# Reading the interface of a minibinder for dTTP/UTP pyrophosphatase

The target is dTTP/UTP pyrophosphatase from Bacteroidota.

Target sequence: MNKVQIYLASGSPRRQQILRDAGFDFQLWKMDVDEQFPPEMPAEDVPSYLAAKKMYAAARQLHDKDGVIITADTVVILNGRIIGKPEDEADACNILSRLAGQTHTVITAVCLRKGASEQIITSETKVFMLPMSMEEIRHYVVTARPLDKAGAYAIQEWVGLARISRIEGDYYNVVGFPMSAVYPHLKALLEESD

Starting binder: MDIKEVIEKIYSLDDSEQEVVFLFAFAKASNKILKKLDKGGDEEELKEELKEAVKSALKKLEKLYKNDPEGKKAIKKIKKKLEKLLEELDE

The predicted pose of the binder on its target:
């Protein structure tokens, strides 16, 4: 039978790999959508809002095509505030010193759209980070250069290996795509007739 | 205009942050209305449901921008556009 086309509107290599490893073929759809959000928006709503914002742009551009569109957004939240990407190495160190020894939350929202059908799937993971010395933090920042990552770390790197003792939730949600939550919904859309 | 056409026109309002926030706040209710329409729901009840969904989303938008004078100006423009679209339901 003909395969339903999937359009992944995300530049994240990690999301691309997760979707591919889960057994889905897809076409990348490149877009420039700014990630600004209202400053008074509750932090837990921001990833859903940004995924939807990206979806509105993608759906307009793909209006004349059949298929499933996927957008996503991931935020790191500490004490009710979003922790963005560091501006420089000093900021990365500051971010990590604030996360060290505390529990933070990672929320990813994935928006799926086929025709008029749209749904947003969210996943939340608590991440328990052990204390780190400033020397350890500086070494990680200089060697891993986590300037393109919210929260200034990647769970698959040294910080995750040595200083994350526990997560409550989906590991792949922390990476950026909670495939176990998305999988049944995506499969259903692909198996839908008409 | 029918309910589906009005909803489609509402989703064309995406030029500003405030319009995108409105669409986000409106989406859950509009999706429910569209599903009820597809199942043969009562059009007059759904027209009222649409009007309430727009009002509810505008209240969320107003709360979010209560301390933002430029945001408030944008919301006034959005309200006027939405009121015009909703009037077309009653014609």
């Amino acid at each position: 039978m003909n395969k339903v086309q999937i359009y992944l509107a995300s530049g994240s290599p990690r999301r691309q790999q997760i979707l591919r490893d889960a057994g889905f073929d897809f076409q990348l759809w490149k877009m420039d959508v700014d990630e600004q959000f209202p400053p008074e928006m509750p932090a837990e709503d921001v990833p859903s809002y940004l995924a939807a914002k990206k979806m509105y742009a993608a759906a307009r551009q793909l209006h004349d095509k059949d298929g499933v569109i996927i957008t996503a957004d991931t935020v790191v939240i500490l004490n009710g505030r979003i922790i963005g990407k560091p501006e420089d190495e000093a900021d990365a160190c500051n971010i990590l010193s604030r996360l060290a020894g505390q529990t933070h939350t990672v929320i990813t929202a994935v928006c799926l759209r086929k025709g008029a059908s749209e749904q947003i799937i969210t996943s939340e993971t608590k991440v328990f980070m052990l204390p780190m010395s400033m020397e350890e933090i500086r070494h990680y920042v200089v060697t891993a250069r986590p300037l393109d990552k919210a929260g200034a770390y990647a769970i698959q790197e040294w910080v995750g290996l040595a200083r994350i003792s526990r997560i409550e939730g989906d590991y792949y949600n922390v990476v950026g795509f909670p495939m176990s939550a998305v999988y049944p919904h995506l499969k259903a859309l692909l198996e839908e007739s008409d | 205009m029918d309910i589906k056409e009005v909803i489609e026109k509402i989703y064309s309002l995406d030029d500003s942050e405030q319009e995108v926030v409105f669409l986000f706040a409106f989406a859950k209710a509009s999706n429910k209305i569209l599903k009820k329409l597809d199942k043969g729901g009562d059009e007059e009840e759904l027209k009222e449901e649409l009007k309430e969904a727009v009002k509810s989303a505008l209240k969320k938008l107003e709360k979010l921008y209560k301390n933002d004078p430029e945001g408030k100006k944008a919301i006034k423009k959005i309200k006027k556009k939405l009121e015009k679209l909703l009037e077309e339901l009653d014609e």

All structures and binding changes here are computational predictions, not experimental observations.

## Around target Y56 and R60

The first variant is L23V. Binder L23, in helix 2, rests against target Y56 and hydrogen-bonds to it through the backbone. The mutation is predicted to leave binding unchanged and is not kept. Valine loses the hydrogen bond but still touches Y56, so a smaller hydrophobic side chain seems sufficient.

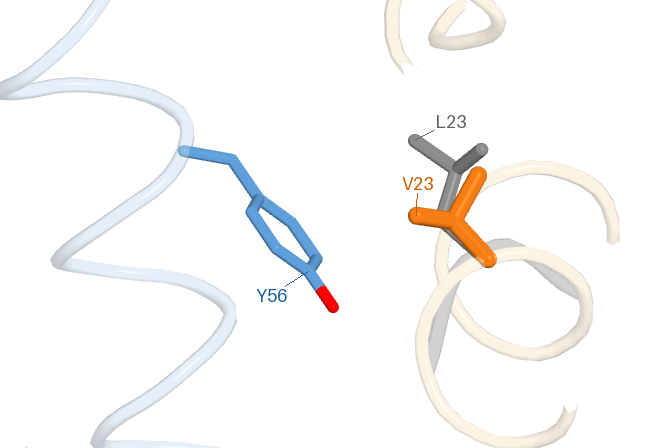
L23V beside target Y56, with the old side chain gray, the new one orange and target residues blue. These views use one predicted model apiece and draw its polar contacts as dashes; the text counts only contacts that most of the models share.

D14L+N67G changes binder loop residues: D14 forms a salt bridge with target R60, while N67 has no steady partner. The computed verdict is neutral, and the starting binder stays. L14 lies against target Y56 and R60, perhaps replacing charge attraction with nonpolar contact; G67 remains unengaged.

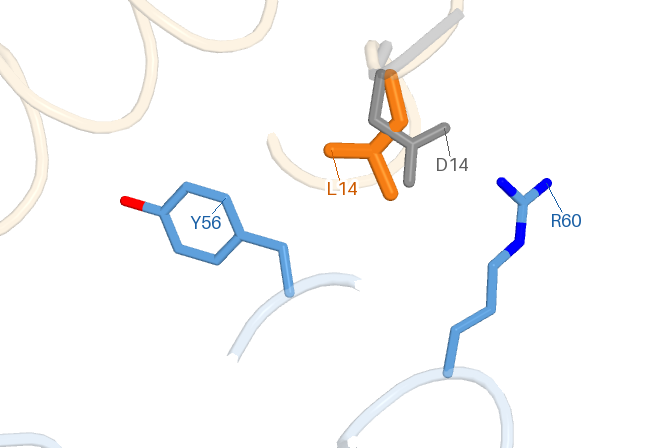
D14L with target Y56 and R60.

Next is V20A+F24Y+Y65F. Binder V20 touches target Y49, K53 and Y56; F24 nestles among target M41, S48, Y49 and A52; Y65 meets target P38. The modelled complex seems far more loosely bound, and the variant is dropped. No reliable pose emerges, so the contacts cannot show which mutation is responsible.

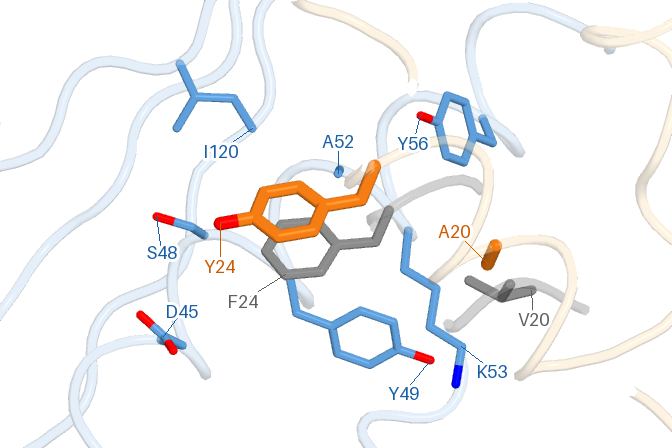
V20A and F24Y among target S48, Y49, A52, K53 and Y56.

D14T alone revisits the salt bridge to target R60. Relative to the starting binder, it is predicted to bind better, and it becomes the working design. T14 hydrogen-bonds to R60. Threonine may keep a polar link while being easier to strip of water than aspartate, though the contacts alone do not explain the gain.

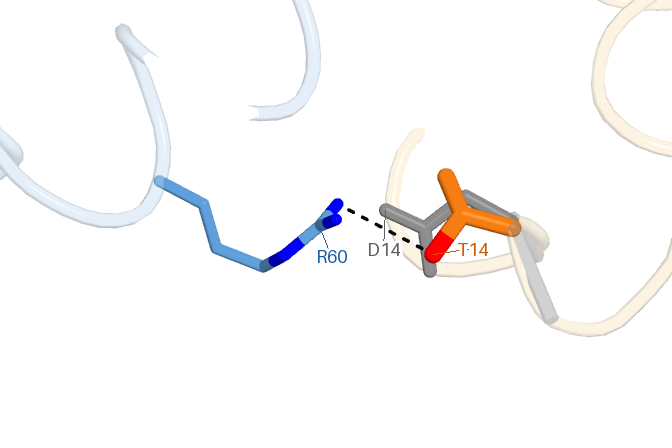
D14T beside target R60.

## The target's P38 loop and nearby Y49

L64S alters a residue in binder helix 3 that leans on target P38, E40 and M41. It appears to impair predicted binding severely and is discarded. Serine makes no steady contact, binder Y65 loses P38, and binder L23 loses its hydrogen bond to target Y56. Leucine's greasy bulk probably anchors this loop and steadies the wider interface.

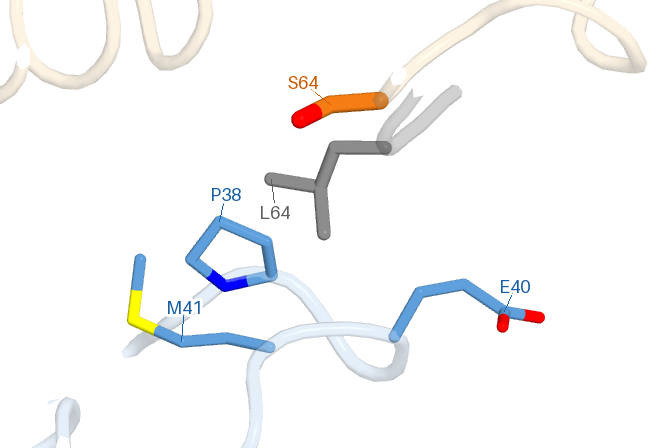
L64S with target P38, E40 and M41.

In Y11L+V21E+N31R, binder Y11 starts against target Y56, V21 against target P38 and Y49, and N31 hydrogen-bonded to the backbone of target E118. The combination is predicted to weaken binding greatly and is set aside. The binder docks differently: its E21 and R31 form salt bridges with target R138 and E89, respectively, and L11 grazes target V142 and R145. A charge at the formerly nonpolar position 21 may disfavor the original site, but no mutation is isolated.

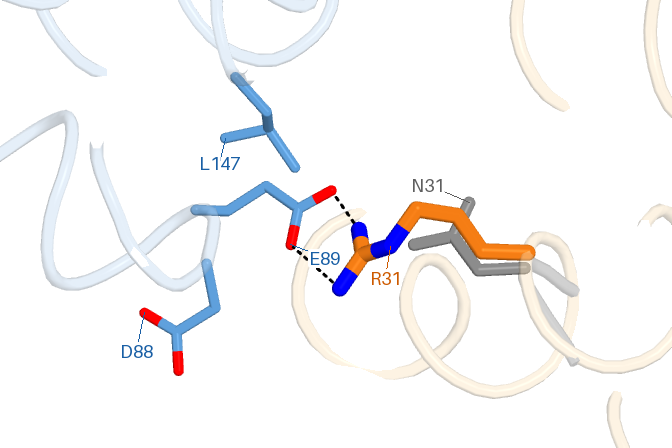
N31R near target D88, E89 and L147, with the old binder superposed on the new pose.

Y11R+V21A again replaces binder Y11, on target Y56, and V21, on target P38 and Y49. The computed verdict is stabilizing, and both mutations join the working design. R11 has no steady contact, A21 keeps only Y49, and binder L64 stops packing against target E40. Binder E17 leaves P38 to touch target Q36 and hydrogen-bond to Y49, despite approaching the like-charged target D34. Alanine may make room for this shift, although either mutation could contribute.

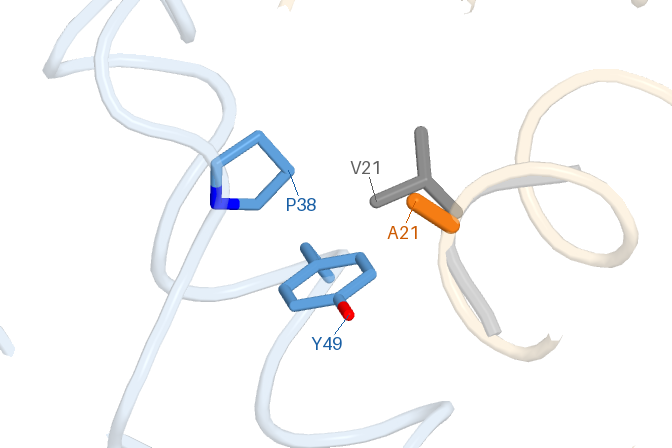
V21A with target P38 and Y49.

Next comes E17H+A21I+L64V. Besides those contacts, binder E17 has a salt bridge to target K53. Binder A21 touches target Y49, and L64 touches target P38 and M41 while its backbone hydrogen-bonds to that of target E40. The modelled complex seems much more loosely bound, with no dependable pose, and the working design stands. Losing the acid, crowding position 21 and shortening the leucine are all plausible causes.

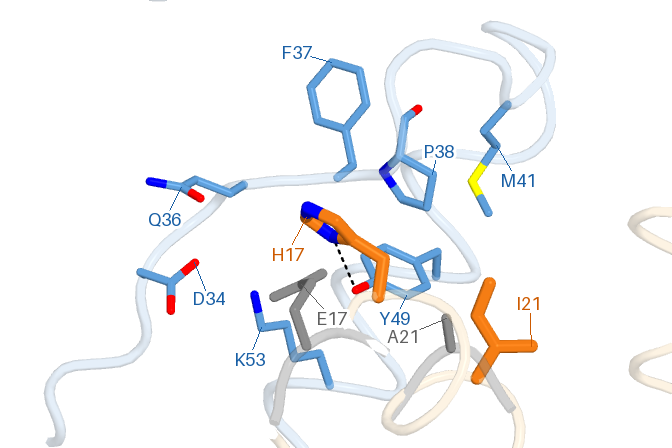
E17H and A21I near target D34, Q36, P38, Y49 and K53.

E17R+Y65H replaces the same binder glutamate, which links target Y49 and K53, and the tyrosine lying on target P38 and P39. Against the working design, it is predicted to bind far worse and is dropped. The binder's placement is again uncertain. Arginine could repel K53, and histidine offers the prolines a smaller, more polar ring, but these effects cannot be separated.

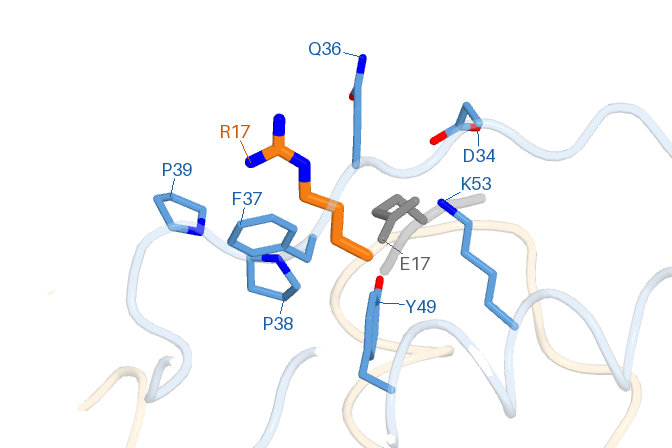
E17R near target D34, Q36, Y49 and K53.

In A21V+A25L+E88S, only binder A21 starts with a steady contact, to target Y49. The variant appears to impair predicted binding and is not kept. V21 regains target P38, L25 and S88 find no partner, and binder R11 gains a hydrogen bond to the backbone of target A116. Binder E17, however, loses target Q36 and its hydrogen bond to Y49. This reversal supports the idea that a small residue 21 lets E17 settle, without excluding the other mutations.

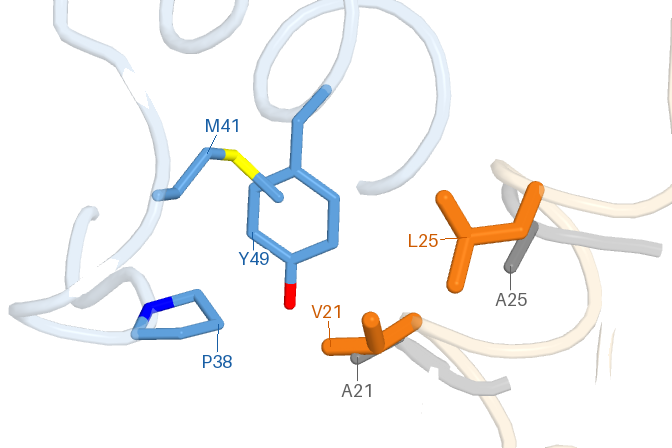
A21V and A25L with target P38, M41 and Y49.

## Binder helix 2 along the target helix

K4F+L23V+A27M changes binder L23, which touches target Y56, and K4 and A27, which have no steady partners. It is predicted to strengthen binding and becomes the working design. M27 reaches target Y56 and E118, V23 keeps Y56, and F4 only brushes target A116. Binder R11 bonds to the A116 backbone, and T14 now touches Y56. Since L23V was neutral earlier, the long, flexible methionine filling unused space is a reasonable but unproven explanation.

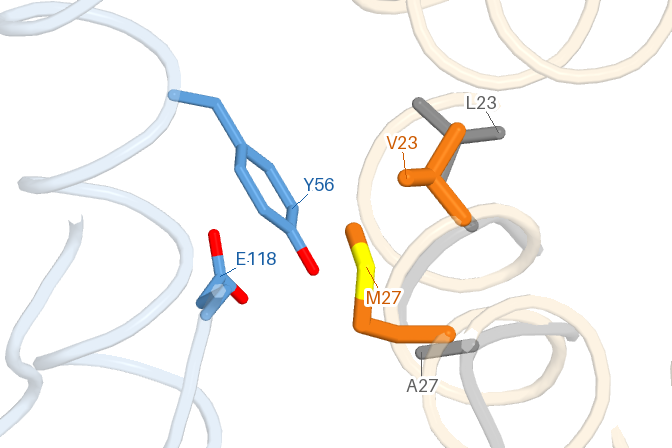
A27M and L23V with target Y56 and E118.

F24Y adds a hydroxyl to the binder ring seated among target M41, S48, Y49 and A52. The computed verdict is neutral, so F24 stays. Tyrosine preserves the packing and adds a hydrogen bond to S48, which may merely repay the cost of taking the hydroxyl out of water. This tolerance suggests that V20A+F24Y+Y65F suffered from its other mutations or their combination.

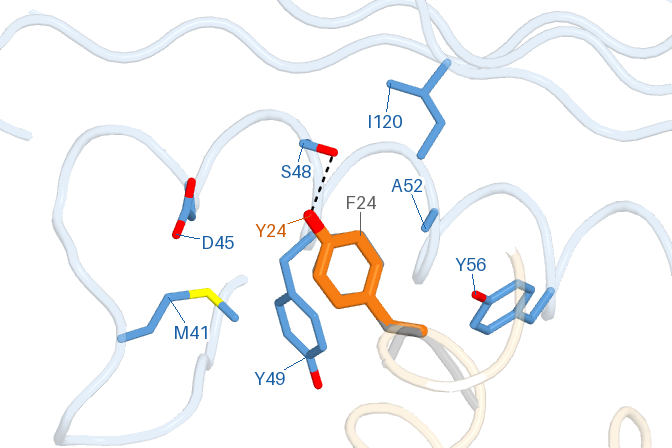
F24Y among target M41, S48, Y49 and A52.

V23Y+F24M+L64D replaces binder V23 on target Y56, the F24 ring beside target Y49, and L64 on target P38 and M41. The modelled complex seems far more loosely bound, and the variant is discarded. No trustworthy pose remains to inspect. Given L64S, an acid at position 64 is a likely culprit, though losing the ring or enlarging residue 23 may also matter.

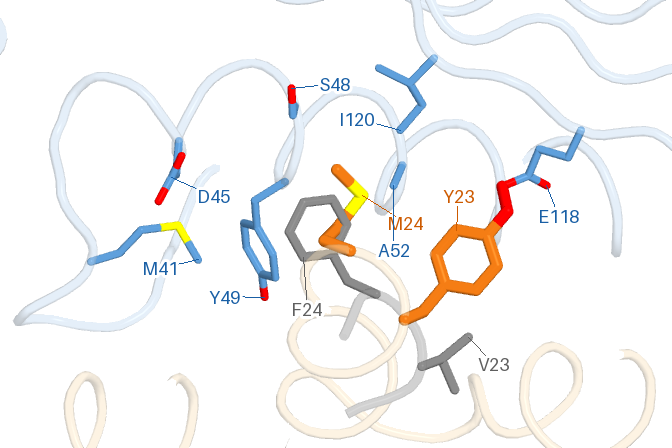
F24M and V23Y near target M41, Y49, A52, E118 and I120.

V20T puts a hydroxyl on the binder residue touching target Y49, K53 and Y56. Relative to the working design, it is predicted to bind about the same, so V20 stays. Threonine keeps the same partners, presumably because it shares valine's branched shape.

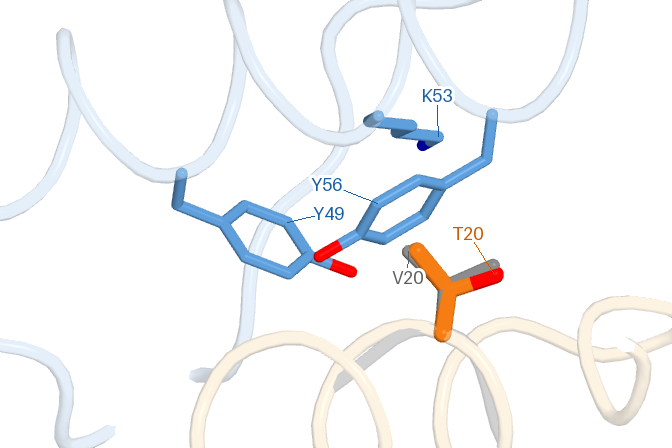
V20T with target Y49, K53 and Y56.

S12E+V20T+F24Y combines changes at binder V20 and F24, both lying against the target helix around Y49, with one at S12, which lacks a steady contact. It appears to have no effect on predicted binding and is not kept. E12 makes a backbone hydrogen bond to target R60, while T20 and Y24 behave as they did separately. Extra hydrogen bonds evidently need not bring a net gain.

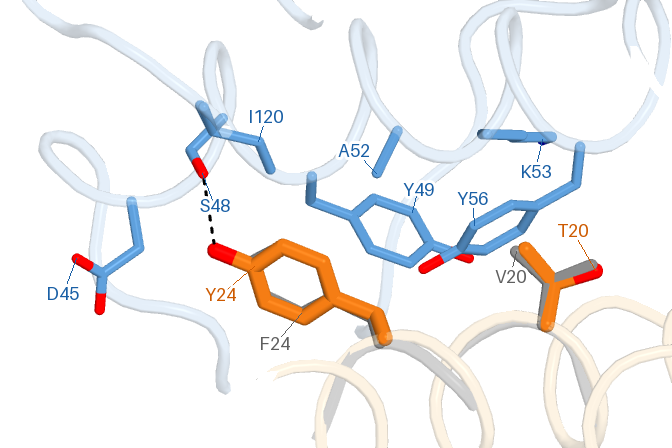
V20T and F24Y among target S48, Y49, A52, K53 and Y56.

## The whole interface

The best design carries K4F+Y11R+D14T+V21A+L23V+A27M. It is predicted to bind far better than the starting binder, with a confidently modelled interface.

Final binder: MDIFEVIEKIRSLTDSEQEVAFVFAFMKASNKILKKLDKGGDEEELKEELKEAVKSALKKLEKLYKNDPEGKKAIKKIKKKLEKLLEELDE

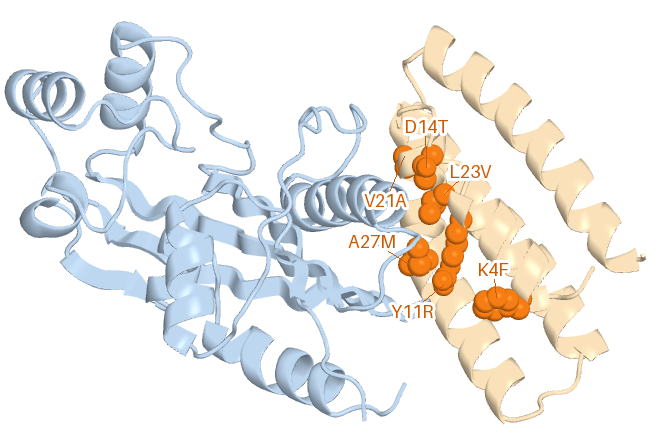
The final complex, with the target pale blue, the binder pale orange and side chains that differ from the start as orange spheres.

The predictions favor a largely nonpolar binder face over target Y49, A52 and Y56. That means phenylalanine or tyrosine at binder position 24, valine or threonine at 20, and valine or leucine at 23. Alanine at 21 and methionine at 27 also seem to suit it, though both arrived with other mutations. Against the target's P38 loop, the predictions favor leucine at binder position 64, supported by Y65.

Around this core, they favor threonine at binder position 14 for target R60. The best design also holds binder E17 against target Y49 and K53, while binder R11 and N31 hydrogen-bond to the backbones of target A116 and E118, respectively.

The clearest thing to avoid is a small polar residue at binder position 64. Replacing E17, enlarging or charging residue 21, and altering several core contacts at once also accompany weaker predicted binding, although the evidence there comes only from combined mutations.